# Side-chain changes in a minibinder against a Clan AA aspartic protease

The surface that the binder covers on this Clan AA aspartic protease, from a Poribacteria bacterium, consists mostly of strands, with adjoining loops and a little helix. Nonpolar side chains lie there among arginines and aspartates. The binder, 87 residues long, meets this surface with two helices.

Target sequence: MIIGKIRADQEAVIELEVVGLNHNEKVEVVIDTGFTGFLMLPSDLIKRLGLQLIGNRRAILGDGSPVSFDLYLAKVVWHGRTRDVPALGAKHDGALIGMSMLSGSRAVLEIVPNGTVTIAPLA

Starting binder sequence: SIRAKSPEQARRLIKILENDIKKIPIYLKENQKLYDKFLAELEAGSDDPEEIKLPLAFFKQIMKDLREAKKEFIRMIKELKEQLANS

Modelled complex:
Amino acid sequence: MIIGKIRADQEAVIELEVVGLNHNEKVEVVIDTGFTGFLMLPSDLIKRLGLQLIGNRRAILGDGSPVSFDLYLAKVVWHGRTRDVPALGAKHDGALIGMSMLSGSRAVLEIVPNGTVTIAPLA
Amino acid sequence: SIRAKSPEQARRLIKILENDIKKIPIYLKENQKLYDKFLAELEAGSDDPEEIKLPLAFFKQIMKDLREAKKEFIRMIKELKEQLANS
Repeated sequence: MIIGKIRADQEAVIELEVVGLNHNEKVEVVIDTGFTGFLMLPSDLIKRLGLQLIGNRRAILGDGSPVSFDLYLAKVVWHGRTRDVPALGAKHDGALIGMSMLSGSRAVLEIVPNGTVTIAPLA
Repeated sequence: SIRAKSPEQARRLIKILENDIKKIPIYLKENQKLYDKFLAELEAGSDDPEEIKLPLAFFKQIMKDLREAKKEFIRMIKELKEQLANS
């Protein structure tokens, strides 16, 4: 059972433990059902944990400047077990969990200030 | 198609893209290892096959995307070099 809360700004959040090269960090992540991937993590956290870069994308904007999306291998504690998942690097502080991470779980959100968030395995 | 604003920008972009192309074989090898690891785990029997199948499919798609990105980067470099030759 993963327990989280509804923040005053109405974001549903949980605490996620991410395993790093030399240490682990617990980070607050927002549940985003509009994100179909697994995980998005702040780039500063990725650097501190030494997560392995496993891919990149470059797009060139109309003004000729490059835009980069980097993909990392993350190891997280999910339902009491470690799990290897891909994570996108984000330039800003936000961390997100998407539908692919939630697959096979029941999420219950009591959407009021300081409401309860619970995530449990189905079956 | 790609078009740089200046010869200096074109040379800078070519260097970035060439470096990315050099990294792609490394990423393909690492993603193949991850794919093989998850495939072996699935074939050995998992208590939760969906926890294995989703990452497995995702690493396969990453490798496909890396091969397509390499082709696109090569094409972009060619276009930038043609722009430099015409300036």

However plausible they seem, the structures and binding effects described here are all computed, and none is measured. Each trial alters the best design so far, and its changes are carried forward only where stated.

## The central strands and their margins

The first trial changes binder proline 55 to isoleucine and isoleucine 62 to lysine, both in the second helix, where the original residues rest on target Phe38 and Leu71 respectively. For this variant, predicted affinity falls relative to the start. The binder cannot be placed reliably, so its new contacts are unknown. Lysine may be repelled by nearby target Arg57, but the two effects cannot be separated.

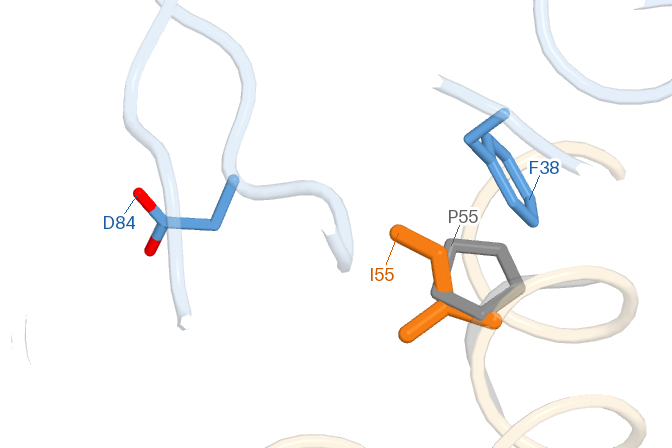
Proline 55 to isoleucine beside target Phe38 and Asp84, with the old side chain gray, the new one orange and target residues blue. Only one of the repeated predictions is pictured each time, with dashes for its possible hydrogen bonds; the text follows the consensus of the predictions, so the two can differ.

Next comes a single change, proline 55 to tryptophan, at the same contact with target Phe38. Set against the start, the variant is predicted to bind less well. Its placement is uncertain, though so large a ring may simply not fit here.

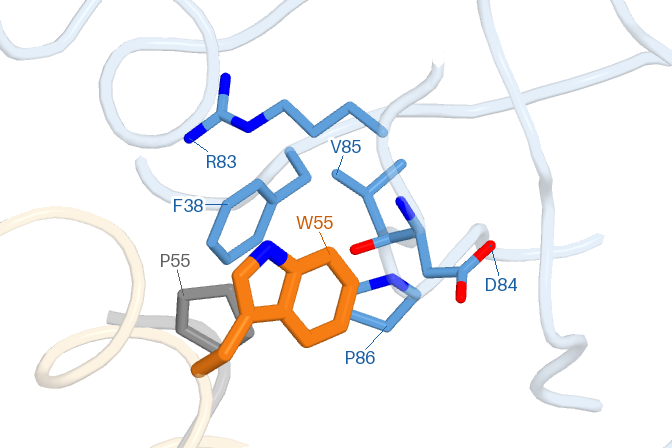
Proline 55 to tryptophan, laid onto the earlier design's pose, with target Phe38, Asp84 and Pro86.

In the binder's first helix, leucine 34 to phenylalanine replaces a side chain that leans on target Leu73. Here modelled binding worsens. No dependable arrangement of the complex emerges; a rigid ring may be harder to accommodate than leucine.

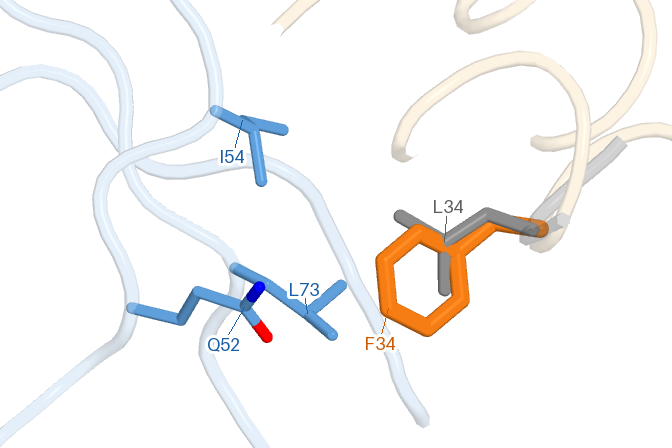
Leucine 34 to phenylalanine, with target Gln52, Ile54 and Leu73.

Leucine 13 to arginine alters a first-helix residue that only grazes target Ile60, Gly64 and Pro66. The change is expected to make a looser binder. The new contacts are unresolved, but a long, charged side chain probably suits this largely nonpolar patch poorly.

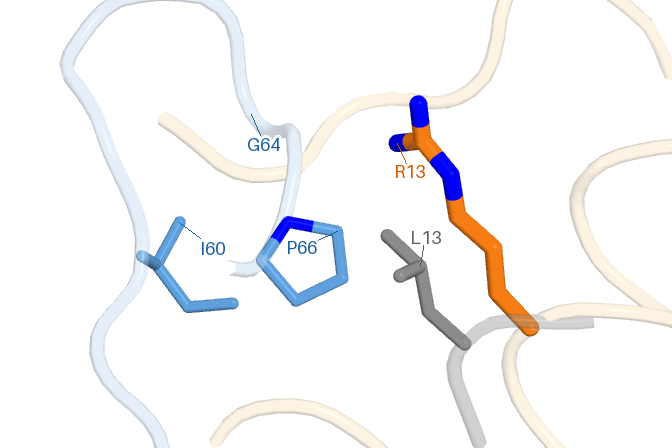
Leucine 13 to arginine, with target Ile60, Gly64 and Pro66.

Binder Tyr27 lies along target Leu53, Ile54 and Gly55. Once tyrosine 27 to valine is introduced, predicted binding becomes weaker. The bound geometry is in doubt, but valine is plausibly too short to reach the strand that the ring covers.

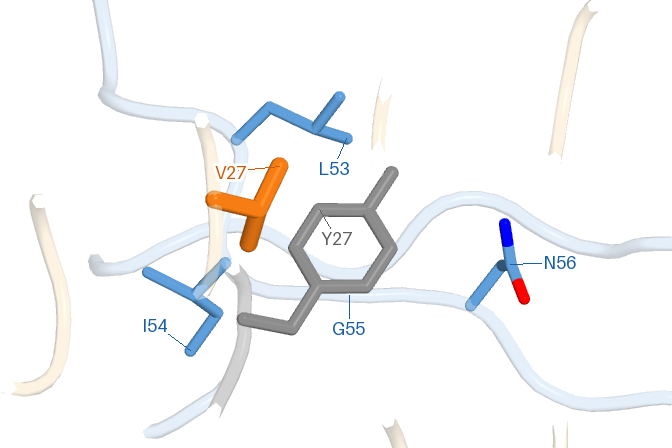
Tyrosine 27 to valine, with target Leu53, Ile54, Gly55 and Asn56.

Lysine 37 to phenylalanine is paired with phenylalanine 38 to isoleucine. The binder's lysine forms a salt bridge with target Asp84 and lies near the like charge of target Lys75, while its phenylalanine rests against that same aspartate. Relative to the start, the pair weakens the computed association. Without a trustworthy structure, the loss cannot be assigned to either change.

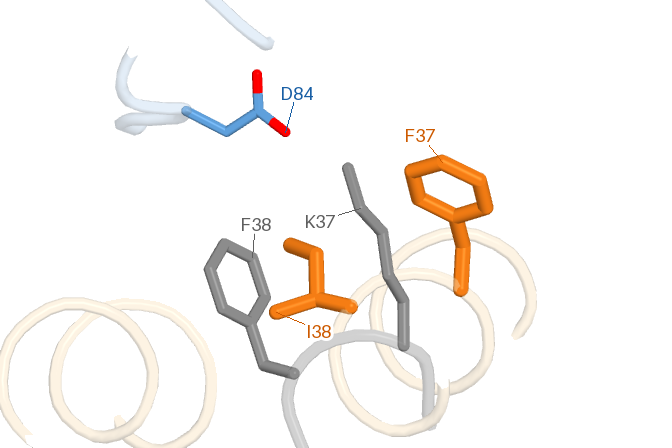
Lysine 37 to phenylalanine and phenylalanine 38 to isoleucine, with target Asp84.

## The patch around target Trp78 and the track of the first helix

Glutamine 9 to serine is tried with glutamate 51 to phenylalanine. Binder Gln9 touches target Gly64, and Glu51, in the binder's second helix, pairs with target Arg81 and lies against Arg83. For this variant, predicted affinity stays about level, and the start is retained.

The new ring contacts target Trp78, Arg83, Val85 and Met101, while binder Asp47 and Asp48 form salt bridges with target Arg81 and Arg83. However, the serine finds no lasting partner, and binder Phe73 leaves target Arg58. The gains and losses may cancel.

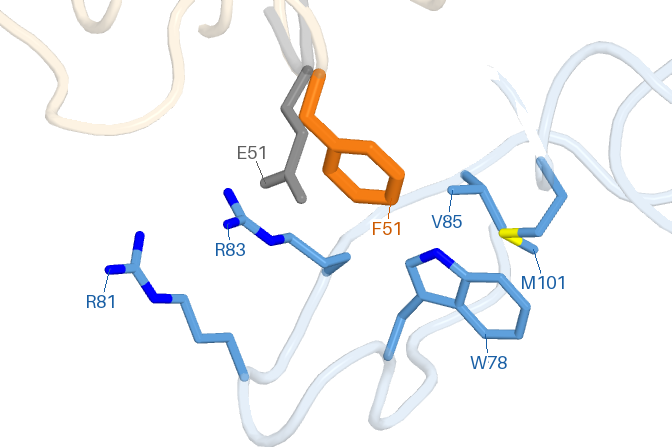
Glutamate 51 to phenylalanine, with target Trp78, Arg81, Arg83, Val85 and Met101.

Leucine 34 to tyrosine revisits the contact with target Leu73. Compared with the start, its modelled binding is inferior. As with phenylalanine, the complex is poorly defined, and the two results suggest that an aromatic ring fits this position badly.

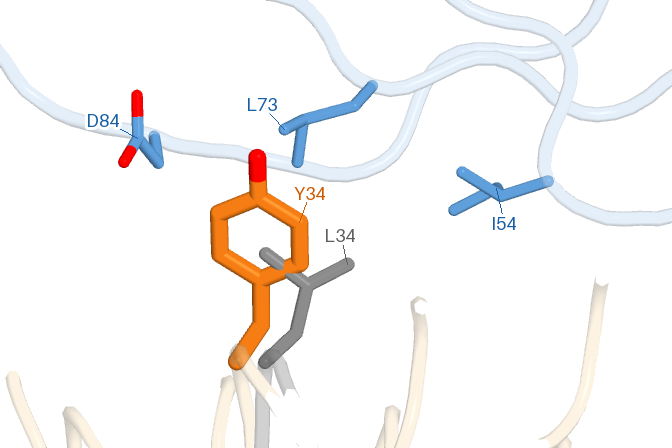
Leucine 34 to tyrosine, with target Ile54, Leu73 and Asp84.

Leucine 13 to serine shortens the side chain that brushes target Ile60, Gly64 and Pro66. The predicted consequence is worse binding, again without a reliable placement. Since both arginine and serine fare poorly, leucine's nonpolar character may matter more than its light contacts imply.

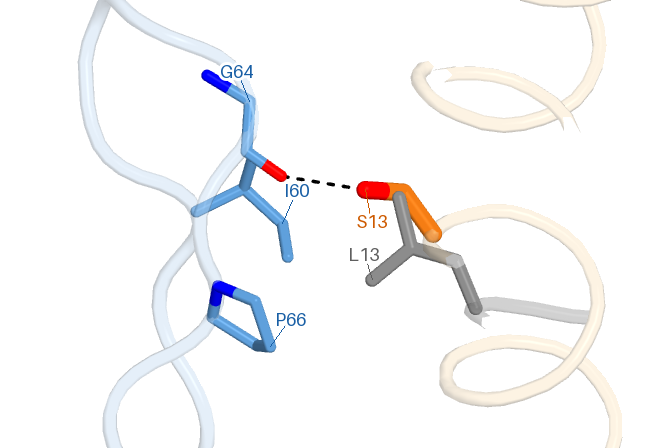
Leucine 13 to serine, with target Ile60, Gly64 and Pro66.

## The target's arginines and neighboring loops

Tyrosine 27 to glutamate accompanies isoleucine 62 to methionine. The tyrosine covers target Leu53 through Gly55, and the isoleucine meets target Leu71. The binder is expected to be neither appreciably tighter nor looser, so neither change is kept.

Binder Glu27 touches target Gly55, hydrogen bonds to the Asn56 backbone and forms a salt bridge with Arg58. The methionine reaches target Arg57 as well as Leu71. These contacts may compensate for the missing ring, and valine's side chain could supply neither polar bond.

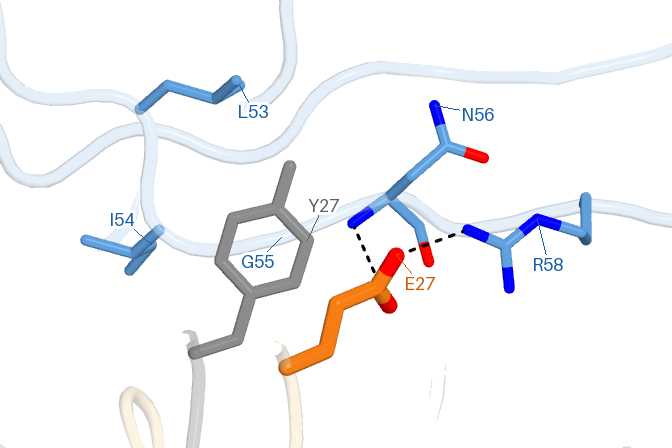
Tyrosine 27 to glutamate, with target Leu53 through Asn56 and Arg58.

The next changes are glutamate 51 to tryptophan and isoleucine 62 to glutamate. The original glutamate engages target Arg81 and Arg83, and the isoleucine target Leu71. Once both are introduced, predicted binding becomes far tighter, and this variant is now the best design so far.

Binder Trp51 lies against target Trp78, Arg83, Val85 and Met101, and binder Asp47 and Asp48 again pair with target Arg81 and Arg83. Binder Glu62 keeps the contact with target Leu71 and adds a salt bridge to Arg57. Nonpolar burial and charge pairing may both contribute, though this trial does not separate them.

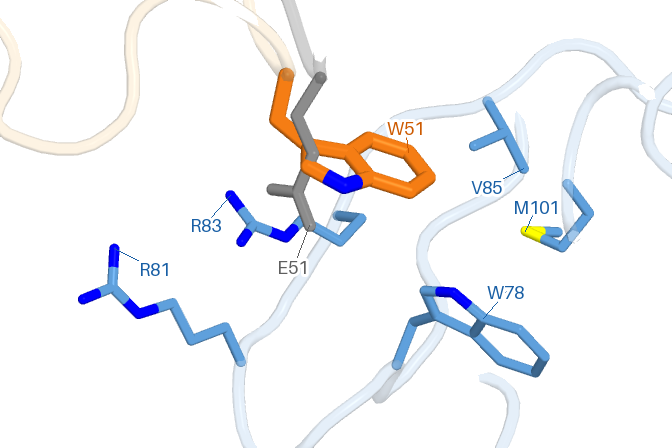
Glutamate 51 to tryptophan, with target Trp78, Arg81, Arg83, Val85 and Met101.

Glutamine 9 to glutamate and aspartate 20 to glutamate follow, both in the first helix. Binder Gln9 now hydrogen bonds to the backbone of target Asp63 and Gly64, and binder Asp20 pairs with target Arg58. Relative to the best design so far, the changes weaken the modelled association.

The salt bridge survives, but binder Glu9 scarcely reaches target Asp63, and binder Lys5, Leu13 and Ile16 lose contacts. Glutamate lacks glutamine's hydrogen bond donor and may be repelled by the aspartate, although the longer side chain at position 20 could also contribute.

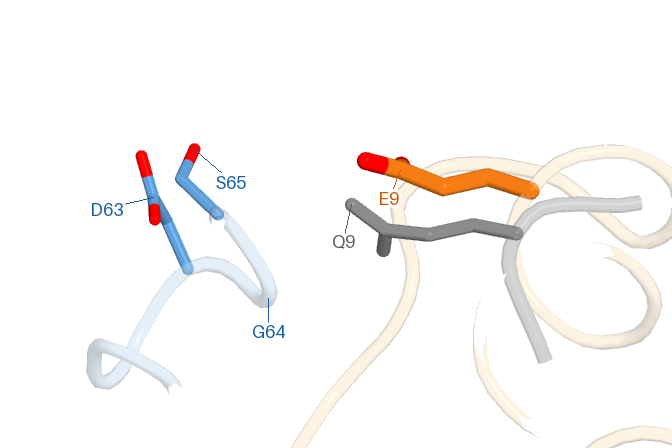
Glutamine 9 to glutamate, with target Asp63, Gly64 and Ser65.

## The surface from target Trp78 to Pro86

Proline 55 to leucine replaces a residue that at this stage only skims target Asp84. For this variant, predicted affinity rises greatly, and the change is carried forward.

The leucine settles against target Asp84 and Pro86. Nearby, binder Trp51 gains contact with target Phe38 and a hydrogen bond to the Asp84 backbone, although binder Lys37 loses its salt bridge. Leucine probably fills the space better and favors a regular helix. Removing proline seems insufficient in itself, since tryptophan, and isoleucine alongside a second change, fare poorly in the starting design.

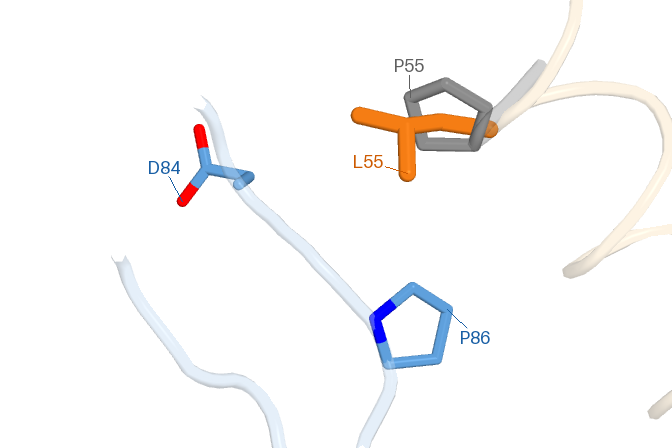
Proline 55 to leucine, with target Asp84 and Pro86.

Aspartate 47 to tryptophan is combined with tryptophan 51 to asparagine. Asp47, in a binder loop, holds target Arg81 through a salt bridge and a backbone hydrogen bond, while binder Trp51 covers target Phe38, Trp78, Arg83 and Met101. Set against the best design so far, the variant's computed binding is far inferior.

The new tryptophan merely rests on target Arg81. The asparagine hydrogen bonds to target Arg83 and the Asp84 backbone but leaves the nonpolar patch uncovered, and binder Asp48 loses its salt bridge. Lost burial and lost charge pairing probably both matter.

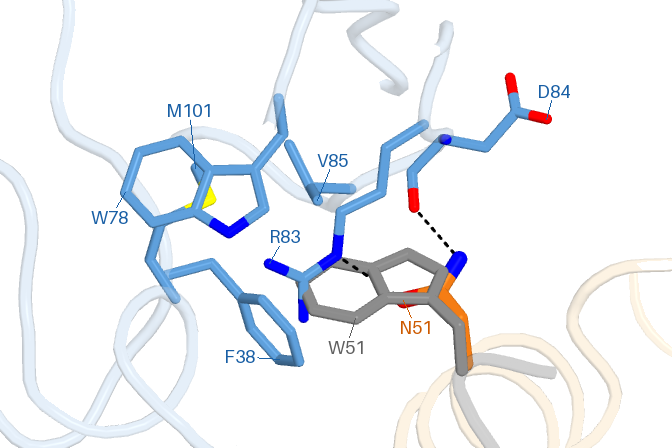
Tryptophan 51 to asparagine, with target Phe38, Trp78, Arg83, Asp84 and Met101.

Isoleucine 2 to valine and phenylalanine 58 to leucine each shrink a nonpolar side chain. The first position touches target Ile60, and the second spans target Phe38, Leu71 and Pro86. Here predicted binding worsens sharply.

Valine preserves its contact, but leucine no longer reaches target Leu71, and binder Trp51 slips from target Trp78 and Met101. The ring at position 58 may help seat the second helix, though its effect is not isolated.

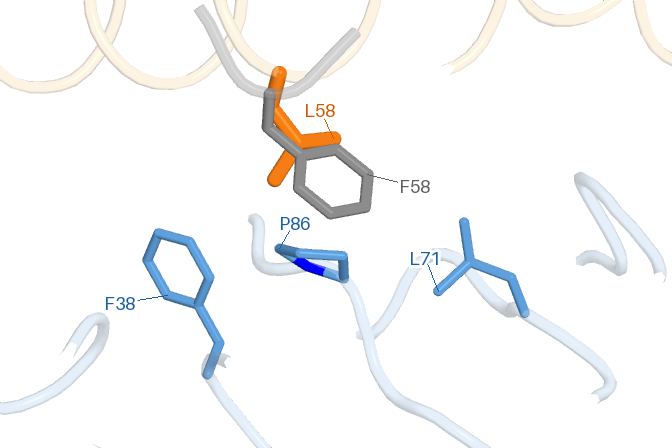
Phenylalanine 58 to leucine, with target Phe38, Leu71 and Pro86.

Tryptophan 51 to glutamate, made alone, restores the starting residue in place of the ring lying on target Phe38, Trp78, Arg83 and Met101. It is expected to make a looser binder. The glutamate forms a salt bridge with target Arg83 but loses the other partners. This trial isolates the tryptophan's contribution and suggests that covering the patch is worth more than pairing a charge at its edge.

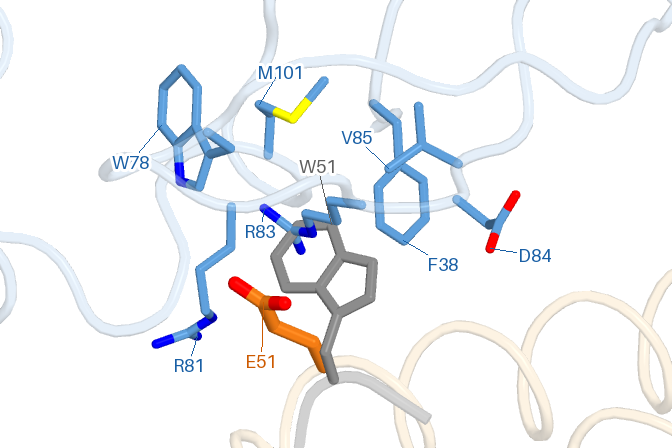
Tryptophan 51 to glutamate, with target Phe38, Trp78, Arg81, Arg83 and Met101.

## The strand from target Gln52 to Arg58

Glutamate 30 to glutamine is tried with phenylalanine 73 to aspartate. Binder Glu30 lightly touches target Gln52, and binder Phe73 lies against target Arg58. With both changes in place, modelled binding becomes weaker.

The glutamine only brushes target Leu53 and Ile54, the aspartate has no stable partner, and binder Lys5 and Gln9 lose contacts with the target loop at Asp63 and Gly64. Aspartate may be too short to reach the arginine, but either change could be responsible.

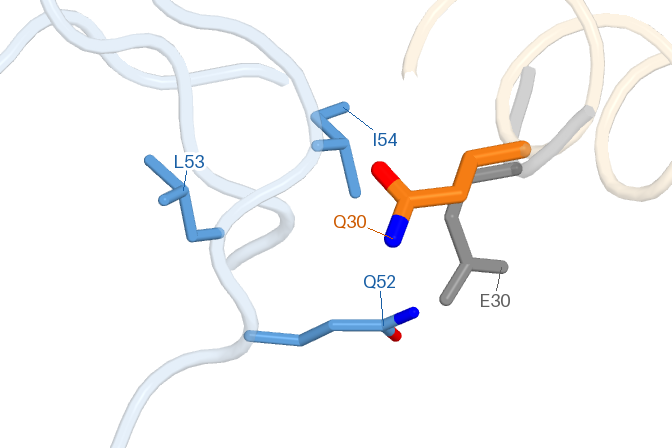
Glutamate 30 to glutamine, with target Gln52, Leu53 and Ile54.

Glutamate 62 to tyrosine comes with glutamate 72 to arginine. Binder Glu62 pairs with target Arg57 and touches Leu71, whereas binder Glu72 makes no consistent contact. Relative to the best design so far, the changes strengthen the predicted association, and both are kept.

The tyrosine spreads over target Gly55, Arg57 and Leu71 and hydrogen bonds to the Asn56 backbone, while the new arginine just grazes target Arg58. Broader coverage of the strand may outweigh the lost salt bridge and some lost packing by binder Tyr27, Leu34 and Leu55, although neither change is tested alone.

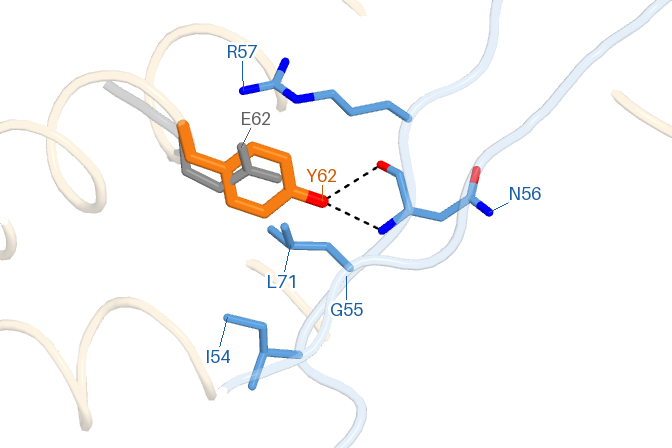
Glutamate 62 to tyrosine, with target Gly55, Asn56, Arg57 and Leu71.

## The whole interface

The best design overall carries glutamate 51 to tryptophan, proline 55 to leucine, isoleucine 62 to tyrosine and glutamate 72 to arginine. It is predicted to bind far better than the start, and its interface is modelled with confidence.

Final binder sequence: SIRAKSPEQARRLIKILENDIKKIPIYLKENQKLYDKFLAELEAGSDDPEWIKLLLAFFKQYMKDLREAKKRFIRMIKELKEQLANS

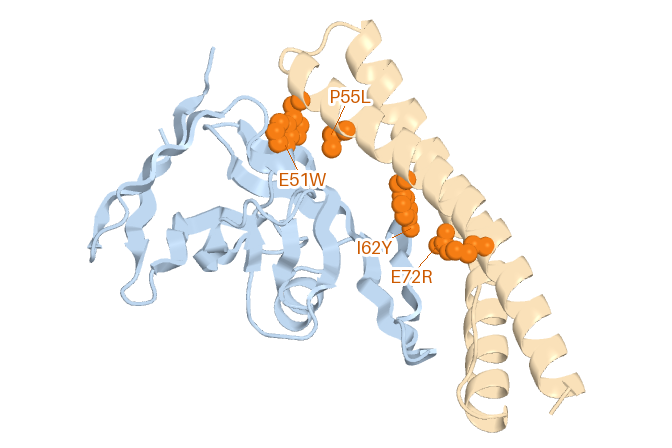
The final complex, with the target pale blue, the binder pale orange and side chains that differ from the start as orange spheres.

The predictions favor a second helix that presents large, mostly nonpolar side chains: tryptophan at 51 for the patch around target Trp78 and Met101, and leucine at 55 beside target Asp84. On the evidence of paired changes, they also favor phenylalanine at 58 and tyrosine at 62, both against target Leu71. Around this core, binder aspartates 20, 47, 48 and 65 meet the target's arginines. In the first helix, the preferred design keeps leucines at 13 and 34, tyrosine at 27 and a hydrogen-bonding glutamine at 9.

The predictions disfavor polar residues at binder positions 13 and 51, aromatic rings at 34, valine at 27 and tryptophan at 55. More tentatively, they argue against placing like charges together, such as lysine at 62 near target Arg57 or glutamate at 9 near target Asp63.